Our target is a transcriptional repressor from Gammaproteobacteria: MADLKLTKNQTLVLSVLEESSIPLSAYTILERLGEHGLRAPPQVYRALDKLLDLGLAHKLASMNSFLACQHTQCGSHQVTSFAICDGCEQVSEIINTEFERQLNSIAEDVGLQPTRSTIEIHGLCDQCARPNPAT

We start from this 80-residue minibinder: DERLRRAFERLFDEAMAKIRAAAERMRRTGDERAFRRTVFDEGFEYYQRLFRRYGDSPEAERALDELEAEAQRLLEELRQ

In silico complex, binder last:
Amino acid sequence: MADLKLTKNQTLVLSVLEESSIPLSAYTILERLGEHGLRAPPQVYRALDKLLDLGLAHKLASMNSFLACQHTQCGSHQVTSFAICDGCEQVSEIINTEFERQLNSIAEDVGLQPTRSTIEIHGLCDQCARPNPAT
Amino acid sequence: DERLRRAFERLFDEAMAKIRAAAERMRRTGDERAFRRTVFDEGFEYYQRLFRRYGDSPEAERALDELEAEAQRLLEELRQ
Repeated sequence: MADLKLTKNQTLVLSVLEESSIPLSAYTILERLGEHGLRAPPQVYRALDKLLDLGLAHKLASMNSFLACQHTQCGSHQVTSFAICDGCEQVSEIINTEFERQLNSIAEDVGLQPTRSTIEIHGLCDQCARPNPAT
Repeated sequence: DERLRRAFERLFDEAMAKIRAAAERMRRTGDERAFRRTVFDEGFEYYQRLFRRYGDSPEAERALDELEAEAQRLLEELRQ
């Protein structure tokens, strides 16, 4: 059960993201919402933007795509980190307090007080890195 | 009022420049889905820049509608 009261449109968008095993572009979200009668671009824009603001969804800039927050403390972290497989497009959200601390320290060393950080790490998951990734 | 209109025009021109570039790519490749994806994604960026900075207003709604209408006109021209 969500901690916040979401509108119907926000709930629909979040559900589409939660049902997906990979990040979705805003366009793909719109396509899938057509099954639920939500076809007006501004309504989708508004709902998606609110979910991002609440930390219930995240944008992956390198993919121009969105995913639902994978953890119970959505929106509570200053640093948001993702591991992205270039083979299968699976994304894992990384929670590591020591990494976050080190990242902030590096920024401070060059005179920047960090307020928000997003890290996107691209690579191949164990399955896609194998010579025969099937099975 | 006049400063708001100029800001909306600048944002509109920036978004449309990217959409027109996508139209040129569709003309060369025939890839309509890539064009429609660009239009929607740029529409979202335009929405965020309008509404997060200038608030929800009839003027912002009209500006968004104008972007969508112009993109639709381009799509129809490309389909001919």

The binder lays its second helix, supported by its third, across a mostly helical site. There the target offers Y27, a nonpolar patch around Y45, and the charged R46 and D49. Every structure and outcome here comes from computed models of the complex, not from measurement.

## Step 1: R37→D

We begin with binder R37, which rests against target Y27. In the R37→D variant, predicted recognition of the target is better. Aspartate keeps that contact and adds a hydrogen bond to the tyrosine's backbone, which may outweigh a lost salt bridge between binder R33 and target E31. This becomes the current lead.

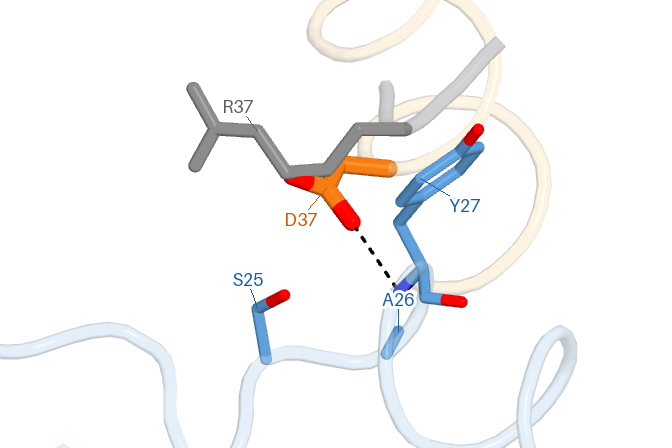
R37→D beside target S25, A26 and Y27, with the old side chain gray, the new one orange and target residues blue. Each close-up shows one of several predicted models, with close polar atoms joined by dashes; only those that persist from model to model count as bonds in the text.

## Step 2: D37→T, Y47→L, L64→N

Besides D37, we change Y47, which touches target Y45, R46 and D49, and L64, which touches target P42 and Y45. Relative to the current lead, the trio makes a far poorer predicted binder. No reliable placement emerges; lost packing is a possible cause.

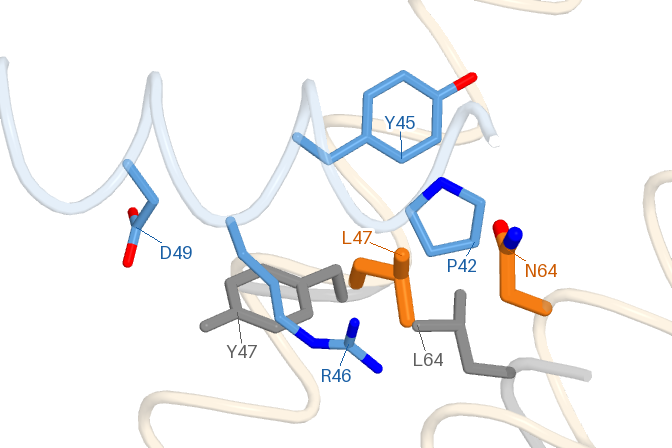
Y47→L and L64→N with target P42, Y45, R46 and D49.

## Step 3: D37→E, F44→H, F51→A

D37 bonds to target Y27, F44 nestles among target Y45, L48, D49, L52 and F66, and F51 meets target R46. With all three replaced, the binder is expected to bind much worse. Histidine hydrogen-bonds to target Y45 and D49 but loses the leucines and phenylalanine. That looks like a poor trade, though the other changes may contribute.

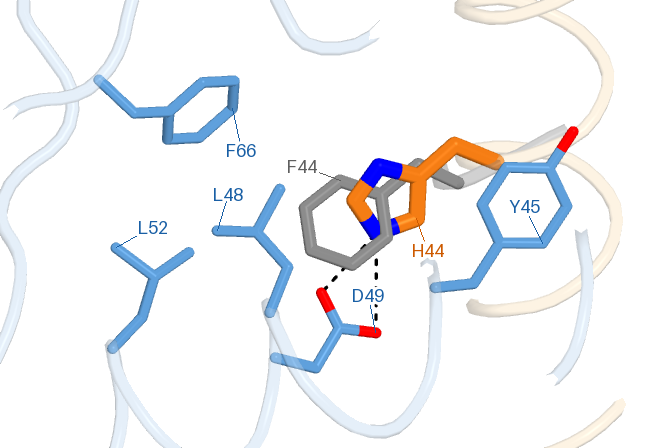
F44→H with target Y45, L48, D49, L52 and F66.

## Step 4: G43→F

Binder G43 only grazes target Y45. Should it become phenylalanine, recognition is predicted to deteriorate sharply. The binder's position becomes uncertain, perhaps because a ring cannot fit where glycine sat.

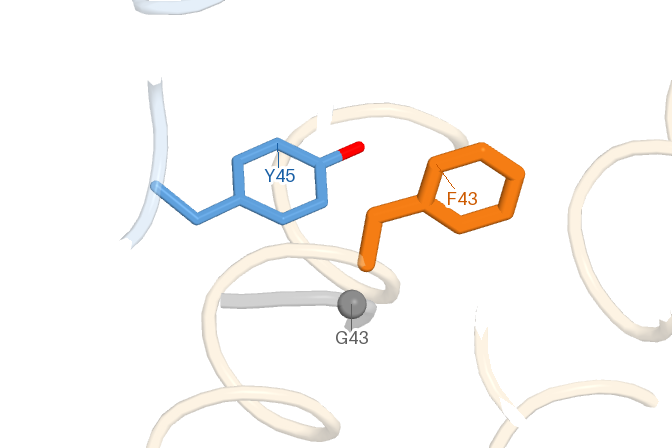
G43→F beside target Y45.

## Step 5: Y47→L

Now we change Y47 alone, where it lies against target Y45, R46 and D49. On this prediction, leucine would make binding far weaker. No convincing complex forms, suggesting that leucine cannot replace the broad, hydroxyl-tipped ring. This change could by itself account for step 2.

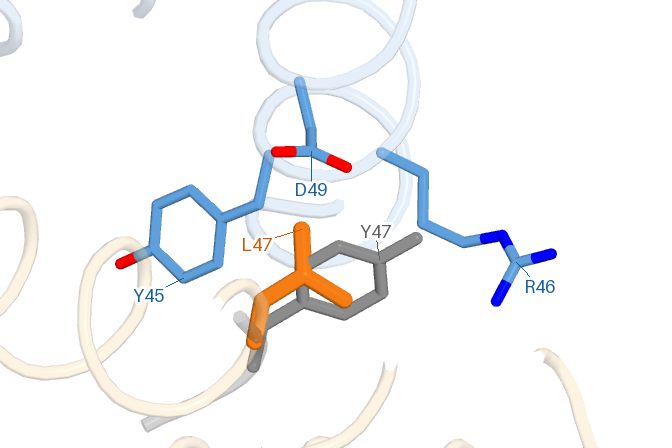
Y47→L with target Y45, R46 and D49.

## Step 6: F40→L, D41→E, L64→E

F40 touches target A26, L30, V44, Y45, L48 and F66; D41 hydrogen-bonds to target N64; L64 covers target P42 and Y45. In this variant, modelled recognition is much poorer. L40 loses target V44, L48 and F66, while both glutamates keep their predecessors' partners. A charge against the target's proline and tyrosine may be costly, but we cannot separate the changes.

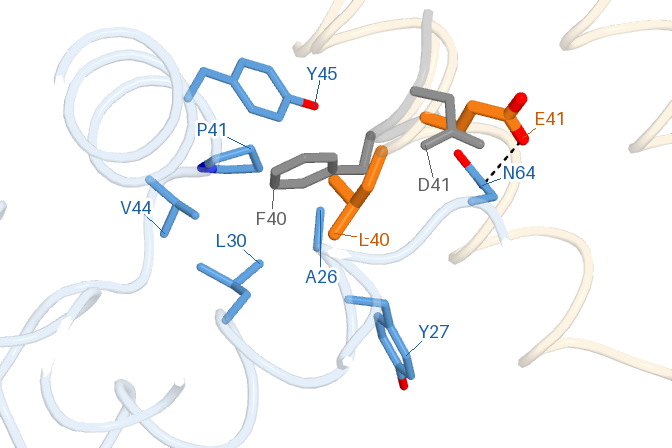
F40→L and D41→E with target A26, Y27, L30, Y45 and N64.

## Step 7: Y47→W

We return to Y47 and its target neighbours Y45, R46 and D49. Compared with the current lead, tryptophan gives a far poorer binder in the model. It loses target D49, and binder R52 loses its salt bridge to that residue too. Apparently being aromatic is not enough, and the ring's shape or hydroxyl matters.

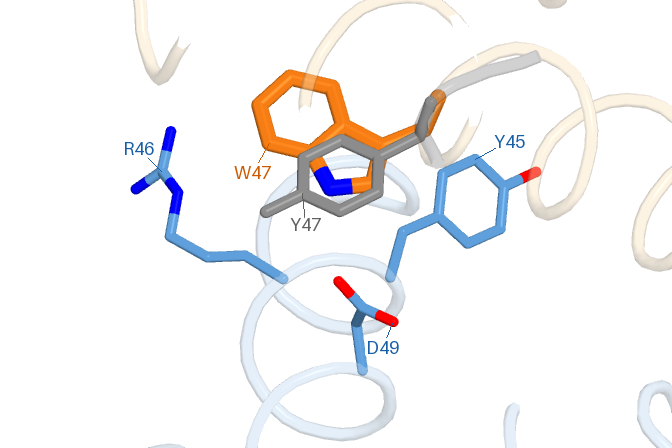
Y47→W with target Y45, R46 and D49.

## Step 8: D37→S

D37 hydrogen-bonds to the backbone of target Y27. With serine in place, the binder is expected to bind about the same. That bond disappears, but binder R36 now bonds to the tyrosine and binder R33 pairs with target E31, plausibly compensating. We keep aspartate.

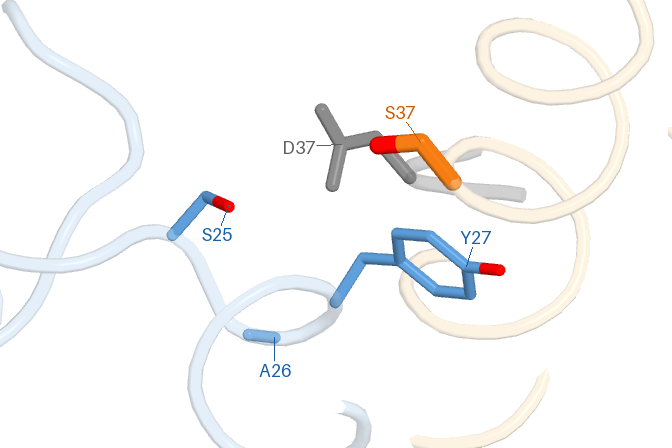
D37→S beside target S25, A26 and Y27.

## Step 9: R52→F, E61→L, L64→R

R52 and E61 form salt bridges with target D49 and R46, respectively, and L64 sits on target P42 and Y45. Should all three change, predicted recognition falls steeply. There is no trustworthy arrangement to inspect, but removing both charge pairs while bringing arginine near target R46 seems unfavorable.

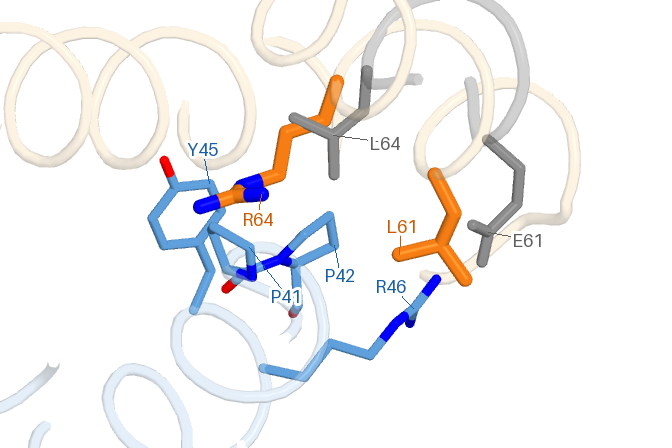
L64→R and E61→L, laid onto the earlier design's pose, with target P41, P42, Y45 and R46.

## Step 10: R33→N, F51→L, D56→N

R33 touches target Y27 and hydrogen-bonds to target T28, while F51 and the loop residue D56 engage target R46. By this calculation, the changes would weaken binding greatly. The model cannot place the binder securely, possibly because both ends of the interface loosen together.

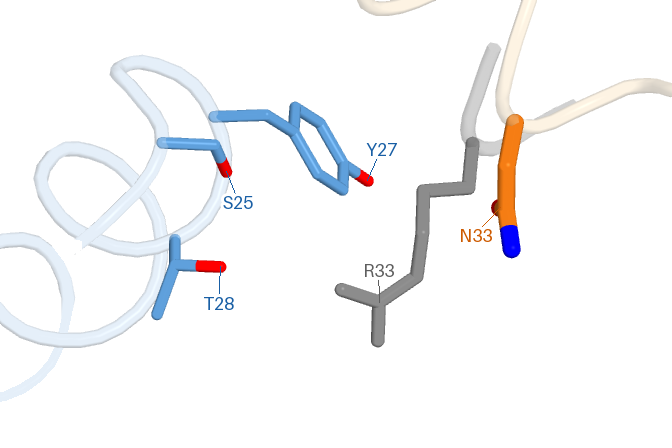
R33→N beside target S25, Y27 and T28.

## Step 11: F44→N

This time F44 changes alone, in its seat among target Y45, L48, D49, L52 and F66. In the asparagine variant, computed recognition is far poorer. No dependable complex results. As histidine hinted, this largely oily patch probably needs a large nonpolar partner.

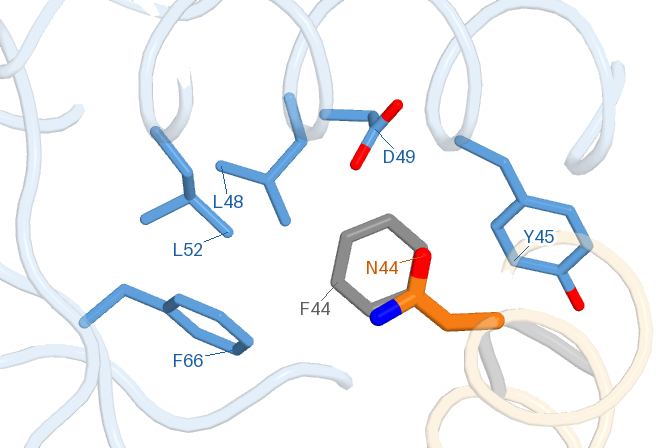
F44→N, laid onto the earlier design's pose, with target Y45, L48, D49, L52 and F66.

## Step 12: R33→M, D37→N, F40→D

R33 and D37 both touch target Y27, and F40 reaches target A26, L30, V44 and their neighbours. Against the current lead, these changes make a much poorer predicted binder. Its placement is unresolved. Burying aspartate among nonpolar groups is a reasonable suspect, though it is never tested alone.

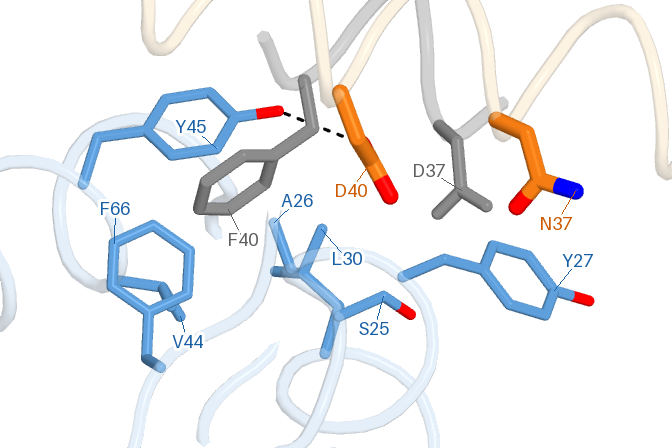
F40→D and D37→N with target A26, Y27, L30, V44 and Y45.

## Step 13: R36→L, F40→A, D41→N

R36 leans on target Y27, F40 spans the nonpolar patch, and D41 bonds to target N64. With these changes in place, the binder is expected to bind better, and we carry all three forward.

L36 stays on target Y27, N41 rests against target N64, and A40 touches target A26 and Y27 while its backbone hydrogen-bonds to target Y45. Binder R33 and E45 gain salt bridges to target E31 and K59, and D37 moves its hydrogen bond to target S25. Yet those polar links also appear in step 6, so they cannot be the whole explanation. Perhaps alanine lets the helix settle more comfortably, but the credit belongs to the set.

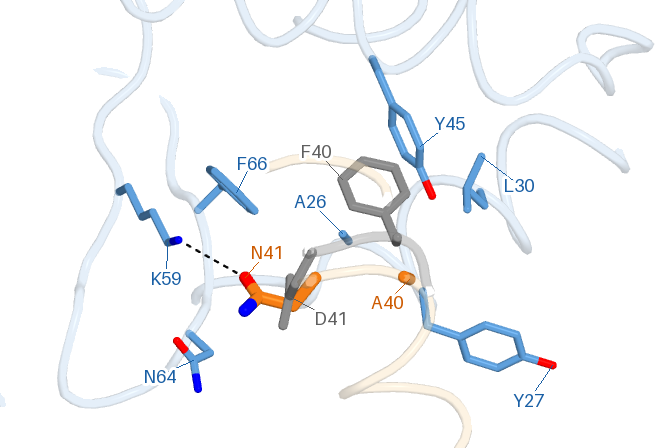
F40→A and D41→N with target A26, Y27, Y45, K59 and N64.

## Step 14: Q48→Y

Binder Q48 touches and hydrogen-bonds to target D49. Should it become tyrosine, recognition is predicted to deteriorate. The ring only brushes that aspartate, and a new salt bridge from binder R52 to target D53 apparently fails to repay the lost bond.

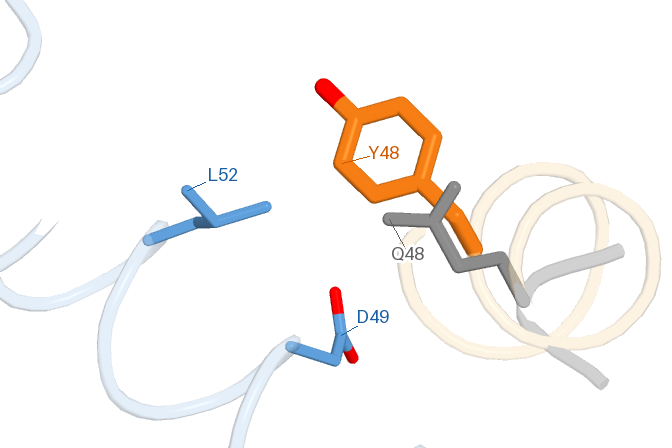
Q48→Y beside target D49 and L52.

## Step 15: E68→A

On the third helix, E68 rests against target P41. On this prediction, alanine would leave binding about the same. It makes no lasting target contact, suggesting that this touch is dispensable. The current lead stays.

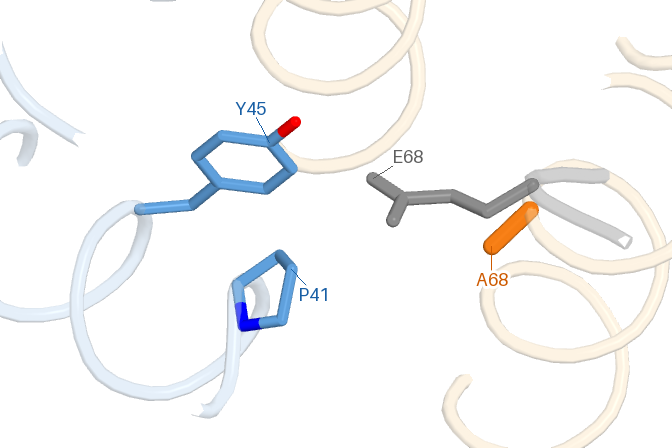
E68→A with target P41 and Y45.

## Step 16: L78→V

L78, near the binder's end, has no stable contact with the target. In the valine variant, predicted recognition is intact. Valine also lies away from the site, which probably explains the indifference. We keep leucine.

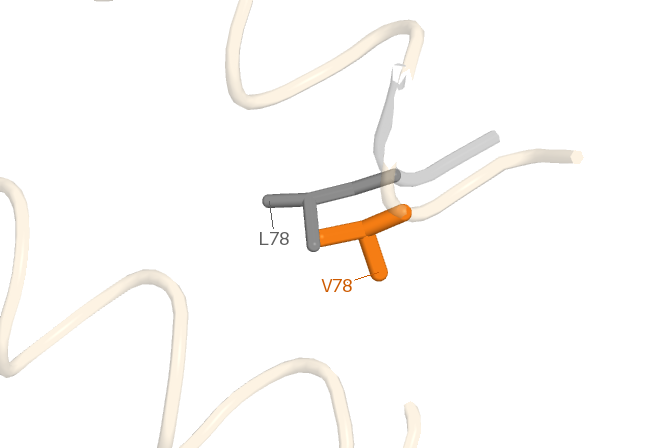
L78→V, with no target residue close enough to draw.

## Step 17: L36→F

L36 lies against target Y27. Relative to the current lead, phenylalanine makes a roughly equivalent binder in the model. It meets the same tyrosine, so the ring seems to add little, and leucine stays.

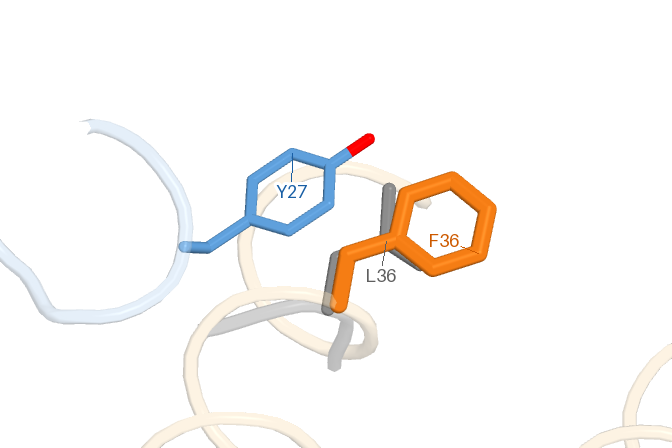
L36→F beside target Y27.

## Step 18: L64→F

L64 reaches from the third helix to target P42 and Y45. With phenylalanine in place, the binder is predicted to bind better. Its partners are unchanged, while binder E61 and E68 let go of target R46 and P41. An aromatic face may simply fit the proline and tyrosine rings more closely. We keep it.

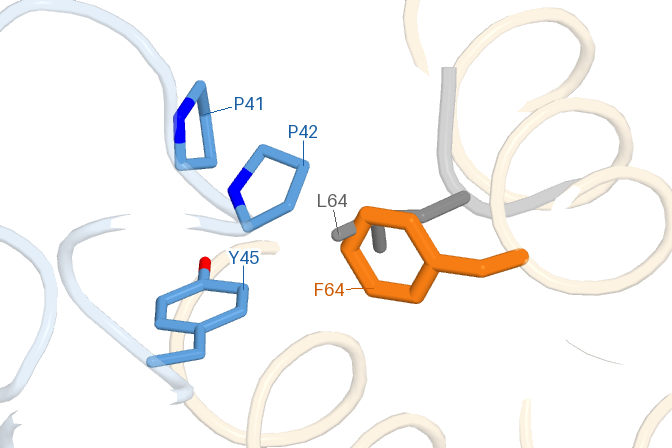
L64→F with target P41, P42 and Y45.

## What the predictions favor

Our best design carries R36→L, R37→D, F40→A, D41→N and L64→F. Its interface is confidently modelled, and its predicted binding is far better than at the start.

Here is its sequence: DERLRRAFERLFDEAMAKIRAAAERMRRTGDERAFLDTVANEGFEYYQRLFRRYGDSPEAERAFDELEAEAQRLLEELRQ

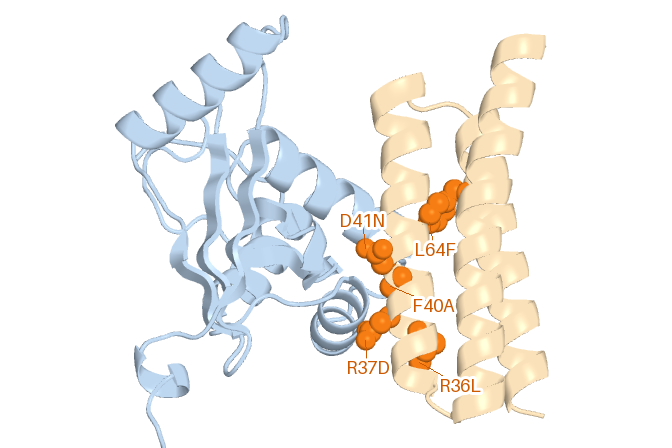
The final complex, target pale blue and binder pale orange, with side chains that differ from the start as orange spheres.

So what does this target want? The predictions favor binder aromatics around target Y45: F44 on the nonpolar patch, Y47 beside target R46, and F64 against target P42. Around these they favor polar partners, with binder Q48 and R52 facing target D49, and binder R33, D37 and E45 meeting target E31, S25 and K59. Binder L36, A40 and N41 are favored as a group.

The binder has some freedom at positions 36, 37, 68 and 78. The predictions argue against bulk at 43, a polar residue at 44, leucine or tryptophan at 47, and tyrosine at 48. Charge at 40 and polar or charged residues at 64 also look risky, although that evidence comes only from combined changes.